The starting design is a helical minibinder of 77 residues, set against a HAD family hydrolase from Thermoprotei. All structures and outcomes described here are computed, not measured in an assay.

Target sequence: MIRAVTFDVWDTLLNLKVAREAMIGAVSRATGRPVDDVRKAVSEADRHVRRLRQLRGLSGAESVRASVSYLASSLGYGGDLLQVINDAVASLDVSAVAFQDSLEAVRDVRGLGLRVGVLGNTLFWSSSATRRLLSRAFGDAFDFMGFADEIGHSKPSPEAFLAAAKGLGVDVSELVHVGDRASEDLGGALAAGLRAVLVARGRVSEAIVLPELGFAVVPDLRGLRQVILELSTR

Starting design: MITKEELKKFIEESKVEFTDELLELLDADDENFGPFFDDISDIILEKYKKGKIKEKEALKMIYFIAKNSPEYYRRNR

The predicted pose of the binder on its target:
Amino acid sequence: MIRAVTFDVWDTLLNLKVAREAMIGAVSRATGRPVDDVRKAVSEADRHVRRLRQLRGLSGAESVRASVSYLASSLGYGGDLLQVINDAVASLDVSAVAFQDSLEAVRDVRGLGLRVGVLGNTLFWSSSATRRLLSRAFGDAFDFMGFADEIGHSKPSPEAFLAAAKGLGVDVSELVHVGDRASEDLGGALAAGLRAVLVARGRVSEAIVLPELGFAVVPDLRGLRQVILELSTR
Amino acid sequence: MITKEELKKFIEESKVEFTDELLELLDADDENFGPFFDDISDIILEKYKKGKIKEKEALKMIYFIAKNSPEYYRRNR
């Protein structure tokens, strides 16, 4: 029986592109570098830190510092960009950054009597910026908020999903994780004993539910309530 | 546990039209191998959107890749 749902944040509940463009603009202003130079540096930092995580297993906090340091170095900037980036993301207009279907989906899942949480990895900005946005967009809708820079474990690590299950007071078999990354969200959740929903915005036209494999792929969050019910079949 | 060679064999045995594109990602710079799982899943979904692979086959490939990726990261850390 499903008793709880966790949501990934970026590109599941909140639009990553909006946050990345705000970061790019703020960094351009702080460094004096053209926006296109900053955009390229952000792309390179993203790739570099993902490689470091593969090779060395960075914590969420280490991933934030590594990405910010790489970005500053790429731009020849001697200062610390973390506060610049955190401020830019935390001040985003929630109507611009929150997906409209995510607001409805969280409400619908809560309406099923399920506990609801978030489980997010961290890159470029601290979880504090993301928490501020989530509180402004969703109010007190989340029973648990877990972020890699705070809990010390990143998805797809099973420890991240176990922390979420513990924080929600459920067994891993009672938890569904909803996220947009095949390895970090879908793979990590299934390996930890959860069921999962892969959000493939713009990649599929309708929900595809495979209860026998414990997962679904959805085009957006509009039909999530029904997908969770189908994954819950006895 | 899946190795790089086992993943290559899985991709080759799928016989999808875009096998070469997937194998090129796998054979690229070894430093990028870890992110490969998300990249290949994204390619599979794009090909599904374009009608180049059937629904069930696309999901079987995504399931296989996703299921095996967390253990690969742990082994290679």
């Amino acid at each position: 029986m499903i008793r709880a749902v966790t949501f990934d944040v970026w590109d599941t509940l909140l639009n990553l592109k909006v946050a990345r463009e705000a970061m790019i603009g703020a960094v351009s202003r702080a460094t004096g570098r053209p926006v296109d130079d900053v955009r390229k540096a952000v792309s390179e930092a993203d790739r570099h830190v993902r490689r470091l995580r593969q090779l060395r297993g960075l914590s969420g906090a280490e991933s934030v510092r590594a990405s910010v340091s790489y970005l500053a170095s790429s731009l020849g900037y001697g200062g610390d960009l973390l506060q610049v980036i955190n401020d830019a993301v935390a001040s985003l207009d929630v109507s611009a950054v929150a997906f409209q279907d995510s607001l409805e989906a969280v409400r619908d899942v809560r309406g099923l009597g399920l506990r609801v949480g978030v489980l997010g990895n961290t890159l470029f900005w601290s979880s504090s910026a993301t928490r501020r946005l989530l509180s402004r967009a969703f109010g007190d809708a989340f029973d648990f908020m877990g972020f890699a820079d705070e809990i010390g474990h990143s998805k797809p690590s099973p420890e991240a999903f176990l922390a979420a299950a513990k924080g929600l007071g459920v067994d891993v078999s009672e938890l569904v994780h909803v996220g947009d990354r095949a390895s970090e969200d879908l793979g990590g959740a299934l390996a930890a004993g959860l069921r999962a929903v892969l959000v493939a915005r713009g990649r599929v036209s309708e929900a595809i539910v495979l209860p026998e494999l414990g997962f679904a792929v959805v085009p957006d969050l509009r039909g999530l309530r029904q997908v969770i019910l189908e994954l819950s079949t006895r | 546990m899946i190795t790089k060679e086992e993943l290559k064999k899985f991709i080759e045995e799928s016989k999808v039209e875009f096998t070469d594109e997937l194998l090129e990602l796998l054979d690229a710079d070894d430093e990028n191998f870890g992110p490969f799982f998300d990249d290949i899943s994204d390619i599979i979904l794009e090909k599904y959107k374009k009608g180049k692979i059937k629904e069930k086959e696309a999901l079987k490939m995504i399931y296989f890749i996703a299921k095996n990726s967390p253990e690969y990261y742990r082994r290679n850390r």

The binder sits on the target mainly through its third and fourth helices. On helix 3, Asp38 and Asp42 form salt bridges with target Arg181 and Arg203, and Leu45, Tyr48 and Lys49 lie along the target loop from Ala200 to Val204. Helix 4 crosses a largely nonpolar surface that includes target Ile208, Phe215, Leu186 and Pro156. Each round applies substitutions to the parent, the best design so far, which stays in place unless a variant outperforms it.

Round 1 makes L59Q in helix 4, where the leucine rests on target Ile208. The variant underperforms in silico. Gln59 still meets Ile208 and also reaches target Leu210, but a polar amide is probably a poor match for these hydrocarbon side chains.

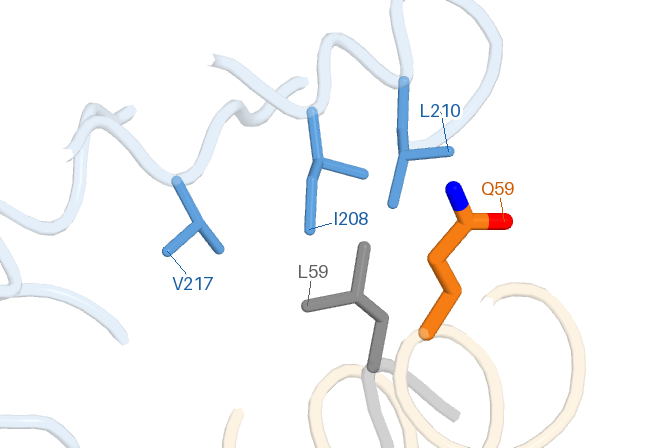
L59Q with target Ile208, Leu210 and Val217; in the close-ups the old side chain is gray, the new one orange and target residues blue. These views use one predicted model apiece and draw its polar contacts as dashes; some don't hold up in repeat predictions, and the text doesn't count them.

Round 2 tests R77L at the binder's C-terminus, where the arginine only grazes target residues Gln54 to Gly57. Computed binding is essentially unchanged. Leu77 makes no lasting contact, suggesting that the tail contributes little in this parent.

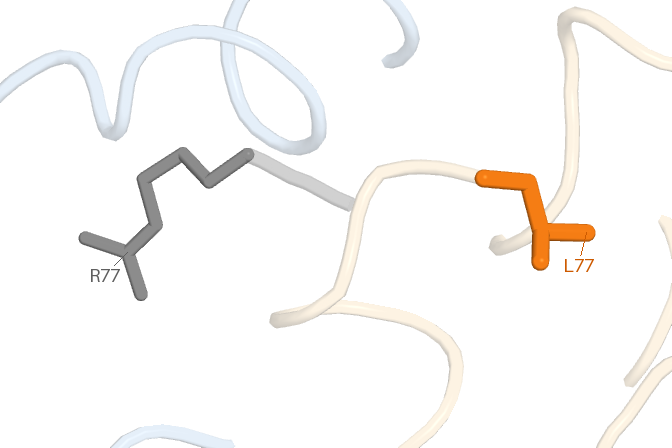
R77L, with the old binder overlaid on the new pose and no target residue near enough to draw.

Round 3 combines D38V+D39S+K49S, all in helix 3. Besides pairing with target Arg181, Asp38 hydrogen-bonds to the backbone of target Ala182 and Ser183. Asp39 brushes target Arg50, and Lys49 lies against target Gly202 and Arg203. The predicted effect is strongly negative, and no reliable pose emerges. Valine cannot make the polar bonds of Asp38, a plausible cause, though the three substitutions are not separated.

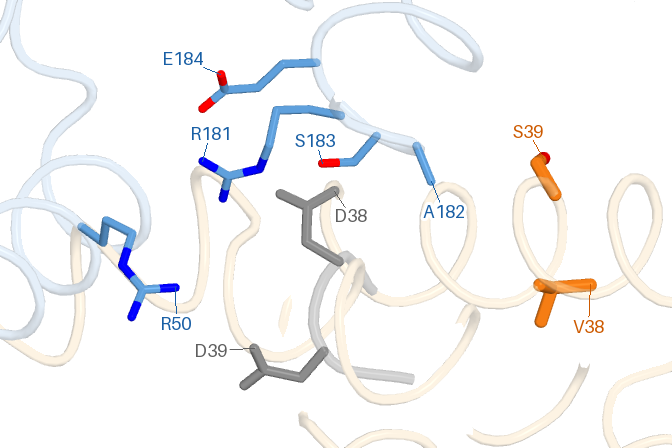
D38V and D39S, overlaid on the parent's pose, with target Arg50, Arg181, Ala182 and Ser183.

Round 4 applies K49E, reversing the charge of the lysine beside target Gly202 and Arg203. Computed binding goes up, and this variant becomes the parent. Glu49 rests on target Val204 and hydrogen-bonds to both the backbone and side chain of target Ser205, while binder Leu45 shifts onto target Val204 and Val217. The gain likely comes from these new bonds and from removing a positive charge next to an arginine.

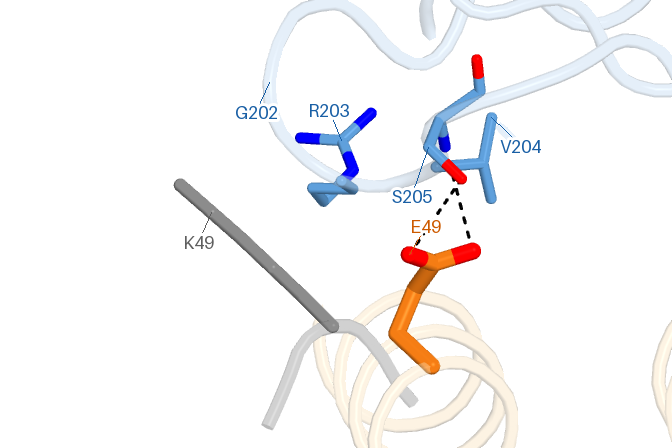
K49E with target Gly202, Arg203, Val204 and Ser205.

Round 5 introduces D38Q+Y63M+N76L. Asp38 binds target Arg181 to Ser183, Tyr63 in helix 4 covers target Leu190, Leu213 and Phe215, and Asn76 in the tail skims target Gln54 and Leu55. This design is predicted to bind far worse and has no dependable placement. Losing either the charge at position 38 or the aromatic ring at 63 could be responsible.

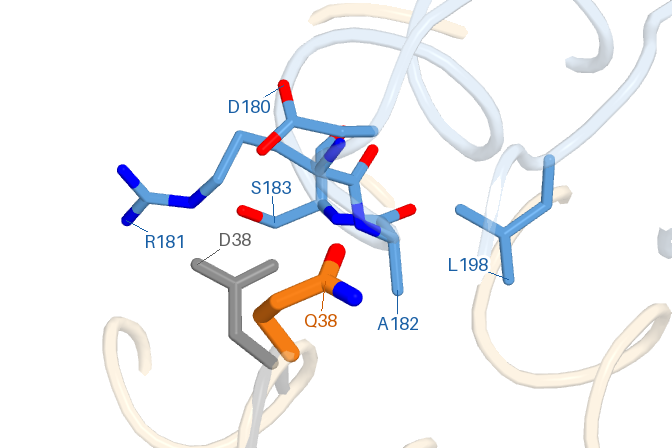
D38Q, overlaid on the parent's pose, with target Arg181, Ala182 and Ser183.

In round 6, D38E+E49Q+E55R alters the aspartate paired with target Arg181, the glutamate bonded to target Ser205, and a helix 4 glutamate touching target Ile208. Computed binding goes down sharply. The longer Glu38 keeps backbone hydrogen bonds but loses the salt bridge, and Gln49 leaves Ser205 for target Gly202 and Arg203. Arg55 gains a salt bridge with target Glu206, which apparently cannot offset those losses.

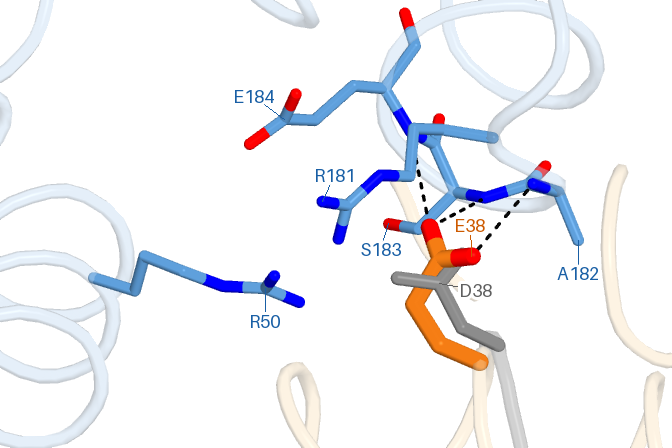
D38E with target Arg181, Ala182, Ser183 and Glu184.

Round 7 makes E13D in helix 1, at a position with no stable target contact. The predicted effect is neutral. Asp13 also stays clear of the target, so shortening this acid probably leaves the interface undisturbed.

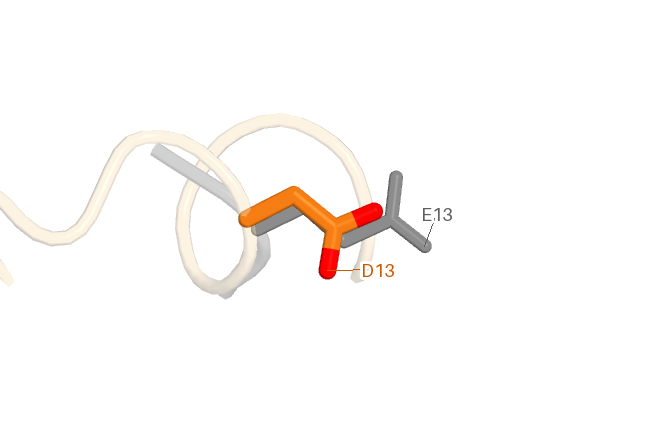
E13D, with no target residue close enough to show.

Round 8 joins E49S+L59Q+R77K. In this parent Glu49 bonds to target Ser205, Leu59 contacts target Ile208, Leu210, Phe215 and Val217, and Arg77 lies on target Leu55 to Gly57. The combination underperforms in silico by a wide margin. Ser49 lacks the Ser205 bonds, Gln59 keeps only Ile208 and Leu210, and Lys77 disengages. The glutamine is already unfavorable alone in round 1, and the other losses may add to its cost.

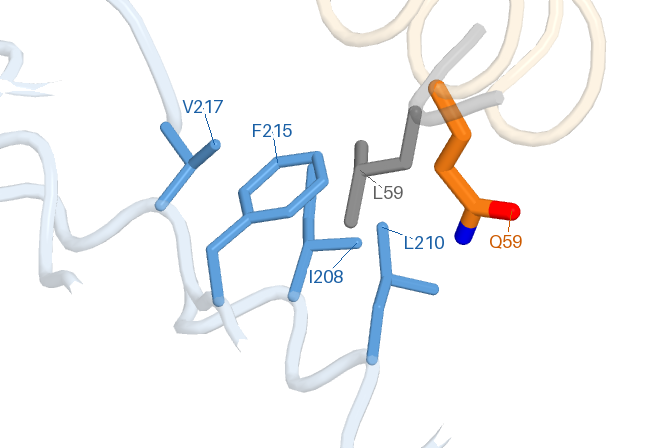
L59Q with target Ile208, Leu210, Phe215 and Val217.

Round 9 tests F33L in the loop before helix 3, where the phenylalanine leans on target Leu55. The variant is predicted to bind much worse. Leu33 holds no steady contact, and binder Leu59 slips off target Phe215 and Val217. The larger ring may be needed to reach the target and to steady the binder's overall placement.

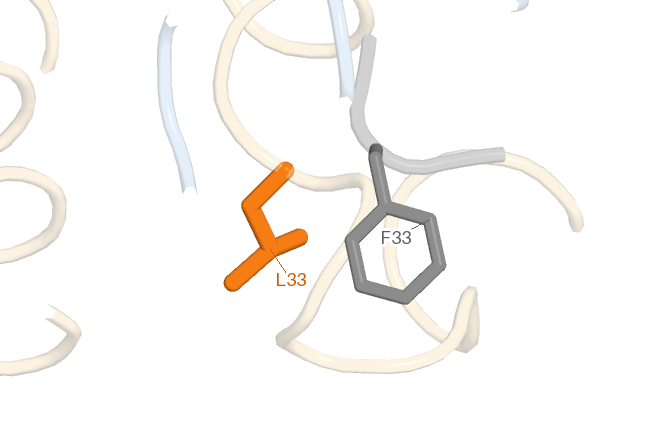
F33L, with the old binder overlaid on the new pose and no target residue within drawing range.

Round 10 brings together S41Q+Y48E+K56L. On helix 3, Ser41 lightly meets target Ala182 and Tyr48 rests on target Ile208; on helix 4, Lys56 pairs with target Glu212. Computed binding falls steeply, leaving no trustworthy pose. Crowding at position 41, a charge against Ile208 and the loss of a salt bridge are all possible causes.

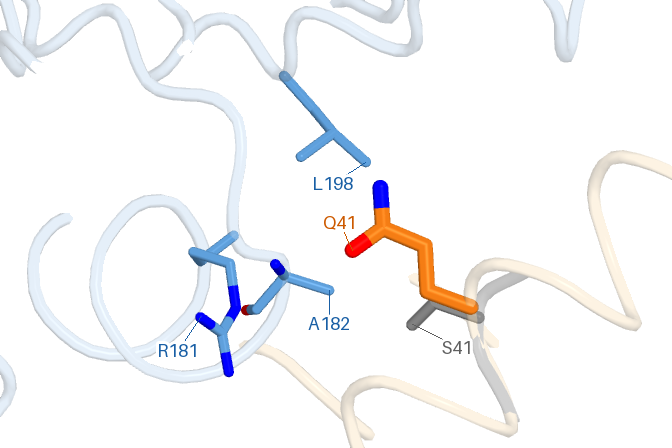
S41Q, overlaid on the parent's pose, with target Arg181, Ala182 and Leu198.

Round 11 makes S69M in helix 4, replacing a serine in slight contact with target Ser183 and Gly187. The predicted effect is large and negative. Met69 reaches target Pro156, but the salt bridge from binder Lys56 to target Glu212 disappears, as does a hydrogen bond from the backbone of binder Gly34 to target Gln54. The extra bulk may displace the helix.

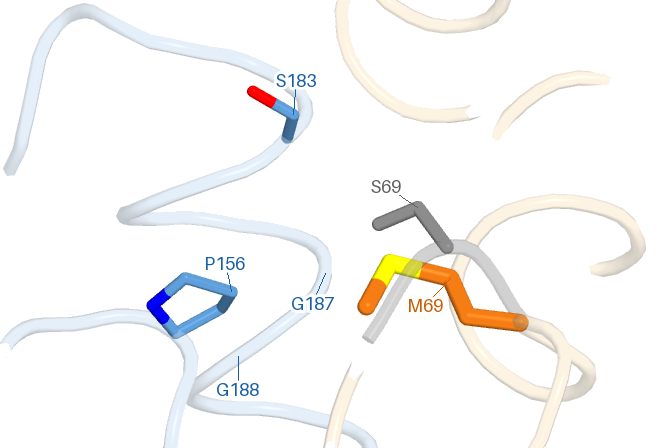
S69M with target Pro156, Ser183, Gly187 and Gly188.

Round 12 applies F33L+E55L+R74Y, where Phe33 touches target Leu55, Glu55 touches target Ile208, and Arg74 has no regular partner. This variant underperforms in silico. Leu33 again loses contact, while binder Leu55 adds target Val204 and Tyr74 finds target Ser157 and Pro158. The drop is milder than with F33L alone, so the added contacts may partly compensate.

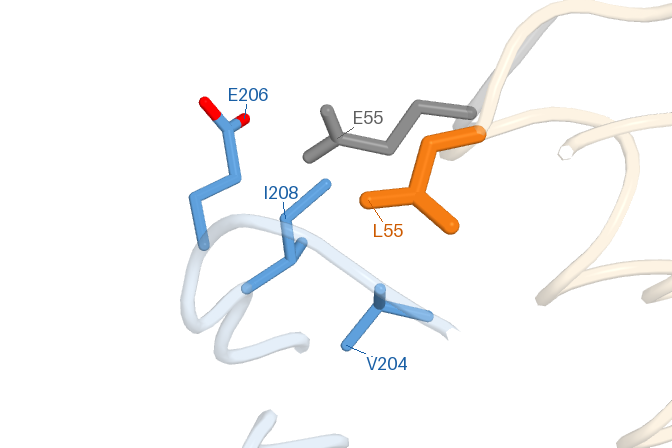
E55L, with the old binder overlaid on the new pose, beside target Val204, Glu206 and Ile208.

In round 13, P70M replaces a helix 4 proline seated against target Pro156, Gly187 and Ala191. Computed binding goes down substantially. Met70 keeps all three contacts and adds target Gly188, so lost packing there is not the explanation. A compact, rigid residue may better suit this flat, glycine-rich surface.

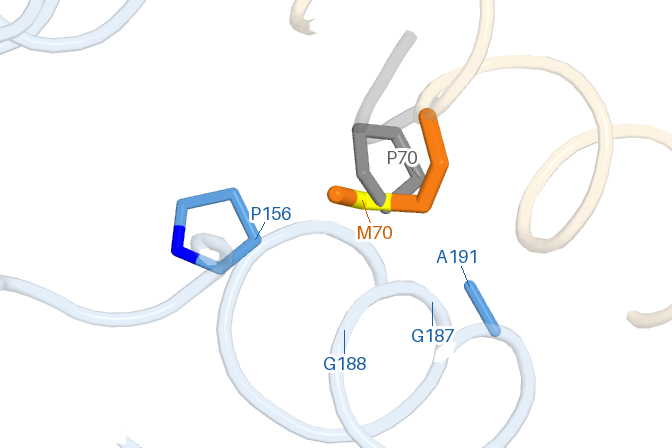
P70M with target Pro156, Gly187, Gly188 and Ala191.

Round 14 tests D42K, at the aspartate that pairs with target Arg203. The design is predicted to bind far worse. Lys42 remains against the arginine, so attraction likely turns into repulsion, and several helix 4 contacts are lost as well.

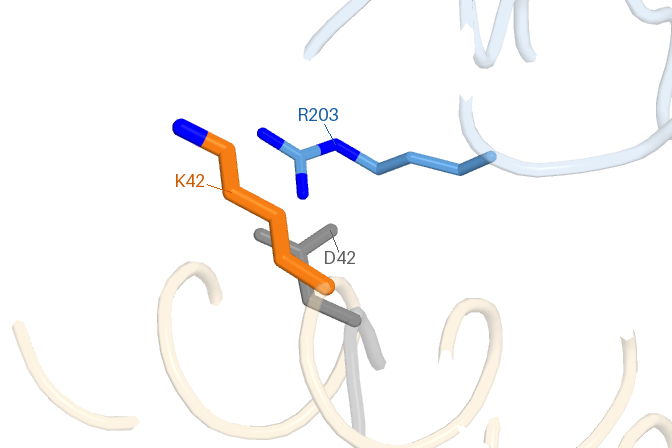
D42K with target Arg203.

Round 15 combines P35K+D42S+R74H. Pro35, in the loop before helix 3, grazes target Gln54, Asp42 pairs with target Arg203, and Arg74 lacks a steady contact. The predicted effect is negative. Lys35 has no stable partner, His74 brushes target Gln54 and Leu55, and Ser42 scarcely reaches Arg203. Although binder Glu31 regains a salt bridge with target Arg51, the milder drop than in round 14 fits losing the Arg203 attraction without adding repulsion.

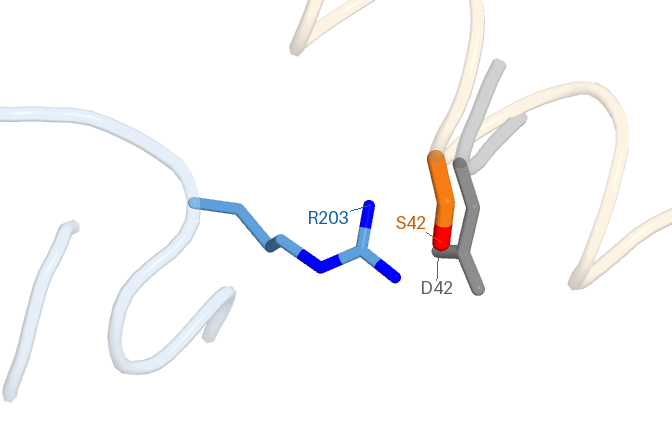
D42S with target Arg203.

Round 16 makes E55Y, exchanging the glutamate that lies on target Ile208. The variant underperforms heavily in silico and cannot be placed with confidence. No contacts are available to explain this, though a rigid ring may not fit where a flexible chain does.

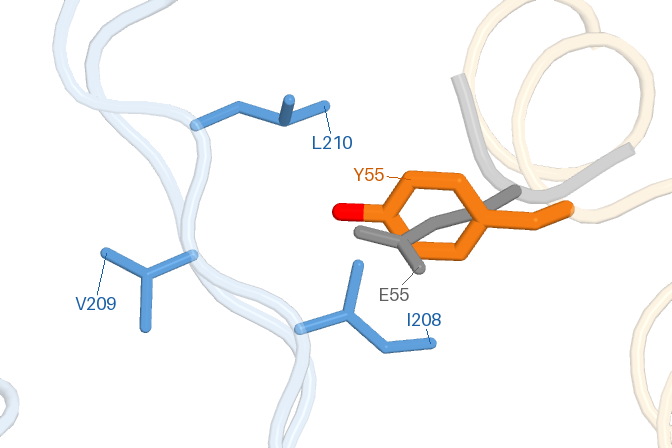
E55Y with target Ile208, Val209 and Leu210.

Round 17 introduces L26V+S41V+E55K. Leu26 in helix 2 makes no steady target contact, Ser41 just reaches target Ala182, and Glu55 sits on target Ile208. The design is predicted to bind better and becomes the parent. Val26 stays out of the interface, Val41 packs against Ala182, and Lys55 keeps the Ile208 contact. A snugger fit at position 41 or a positive charge near target Glu206 could help, but neither substitution is tested alone.

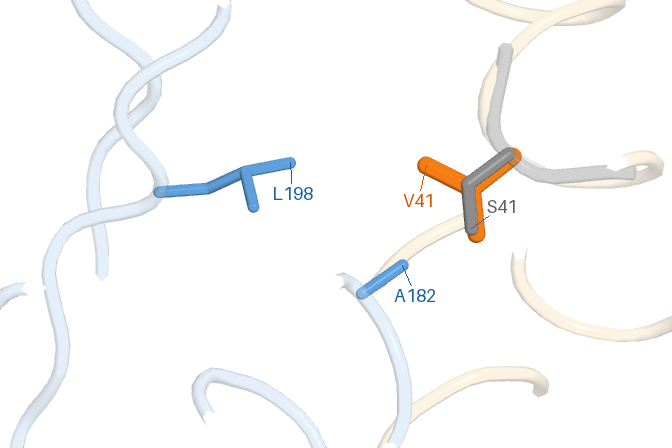
S41V with target Ala182 and Leu198.

Round 18 tests L59F, where the leucine now contacts target Ile208, Val209, Leu210 and Phe215. Computed binding holds about level, so Leu59 is retained. Phe59 trades Val209 for target Val217, while binder Lys56 loses its salt bridge with target Glu212. The patch seems to accept either hydrophobic side chain.

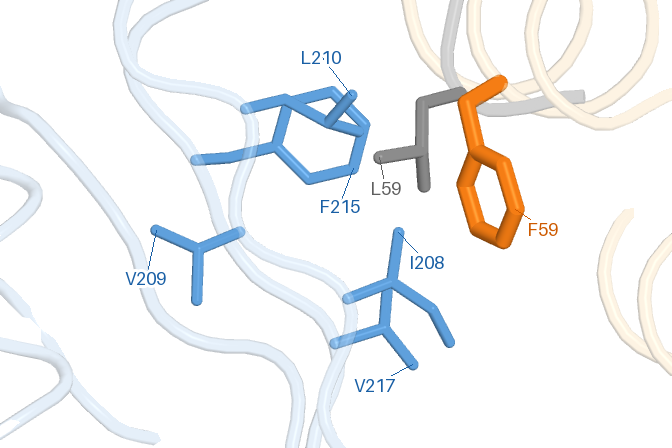
L59F with target Ile208, Val209, Leu210, Phe215 and Val217.

The best design overall is that of round 17, which carries L26V+S41V+K49E+E55K. It is predicted to bind far better than the start, with a confidently modelled interface.

Final design: MITKEELKKFIEESKVEFTDELLELVDADDENFGPFFDDIVDIILEKYEKGKIKKKEALKMIYFIAKNSPEYYRRNR

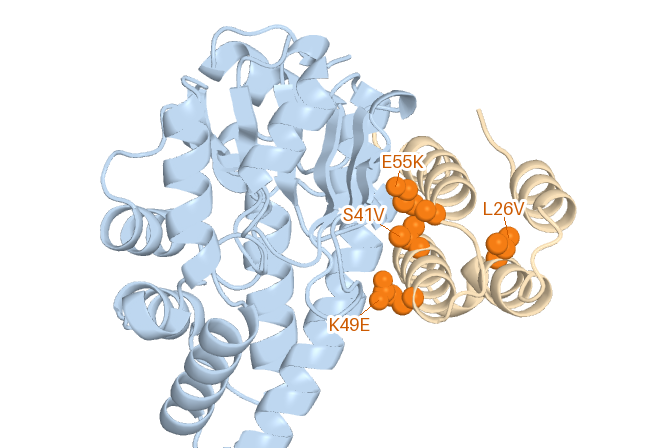
The final complex, with the target pale blue, the binder pale orange and side chains that differ from the start as orange spheres.

For this target, the predictions favor three acidic side chains along helix 3: Asp42 against target Arg203, Glu49 bonded to target Ser205, and Asp38 at target Arg181 and the adjoining backbone, although position 38 is only ever changed alongside others. They also favor leucine or phenylalanine at position 59, on the patch around target Ile208 and Phe215, and phenylalanine at position 33 against target Leu55. Leu45, Tyr48 and Tyr63 extend the nonpolar contact, Lys56 pairs with target Glu212, and Val41 and Lys55 are supported only as part of a combination. Near target Gly187, the compact Ser69 and Pro70 are preferred. The features to avoid are a positive charge facing target Arg203, a polar amide at position 59, tyrosine at 55 and a long side chain such as methionine at 69 or 70.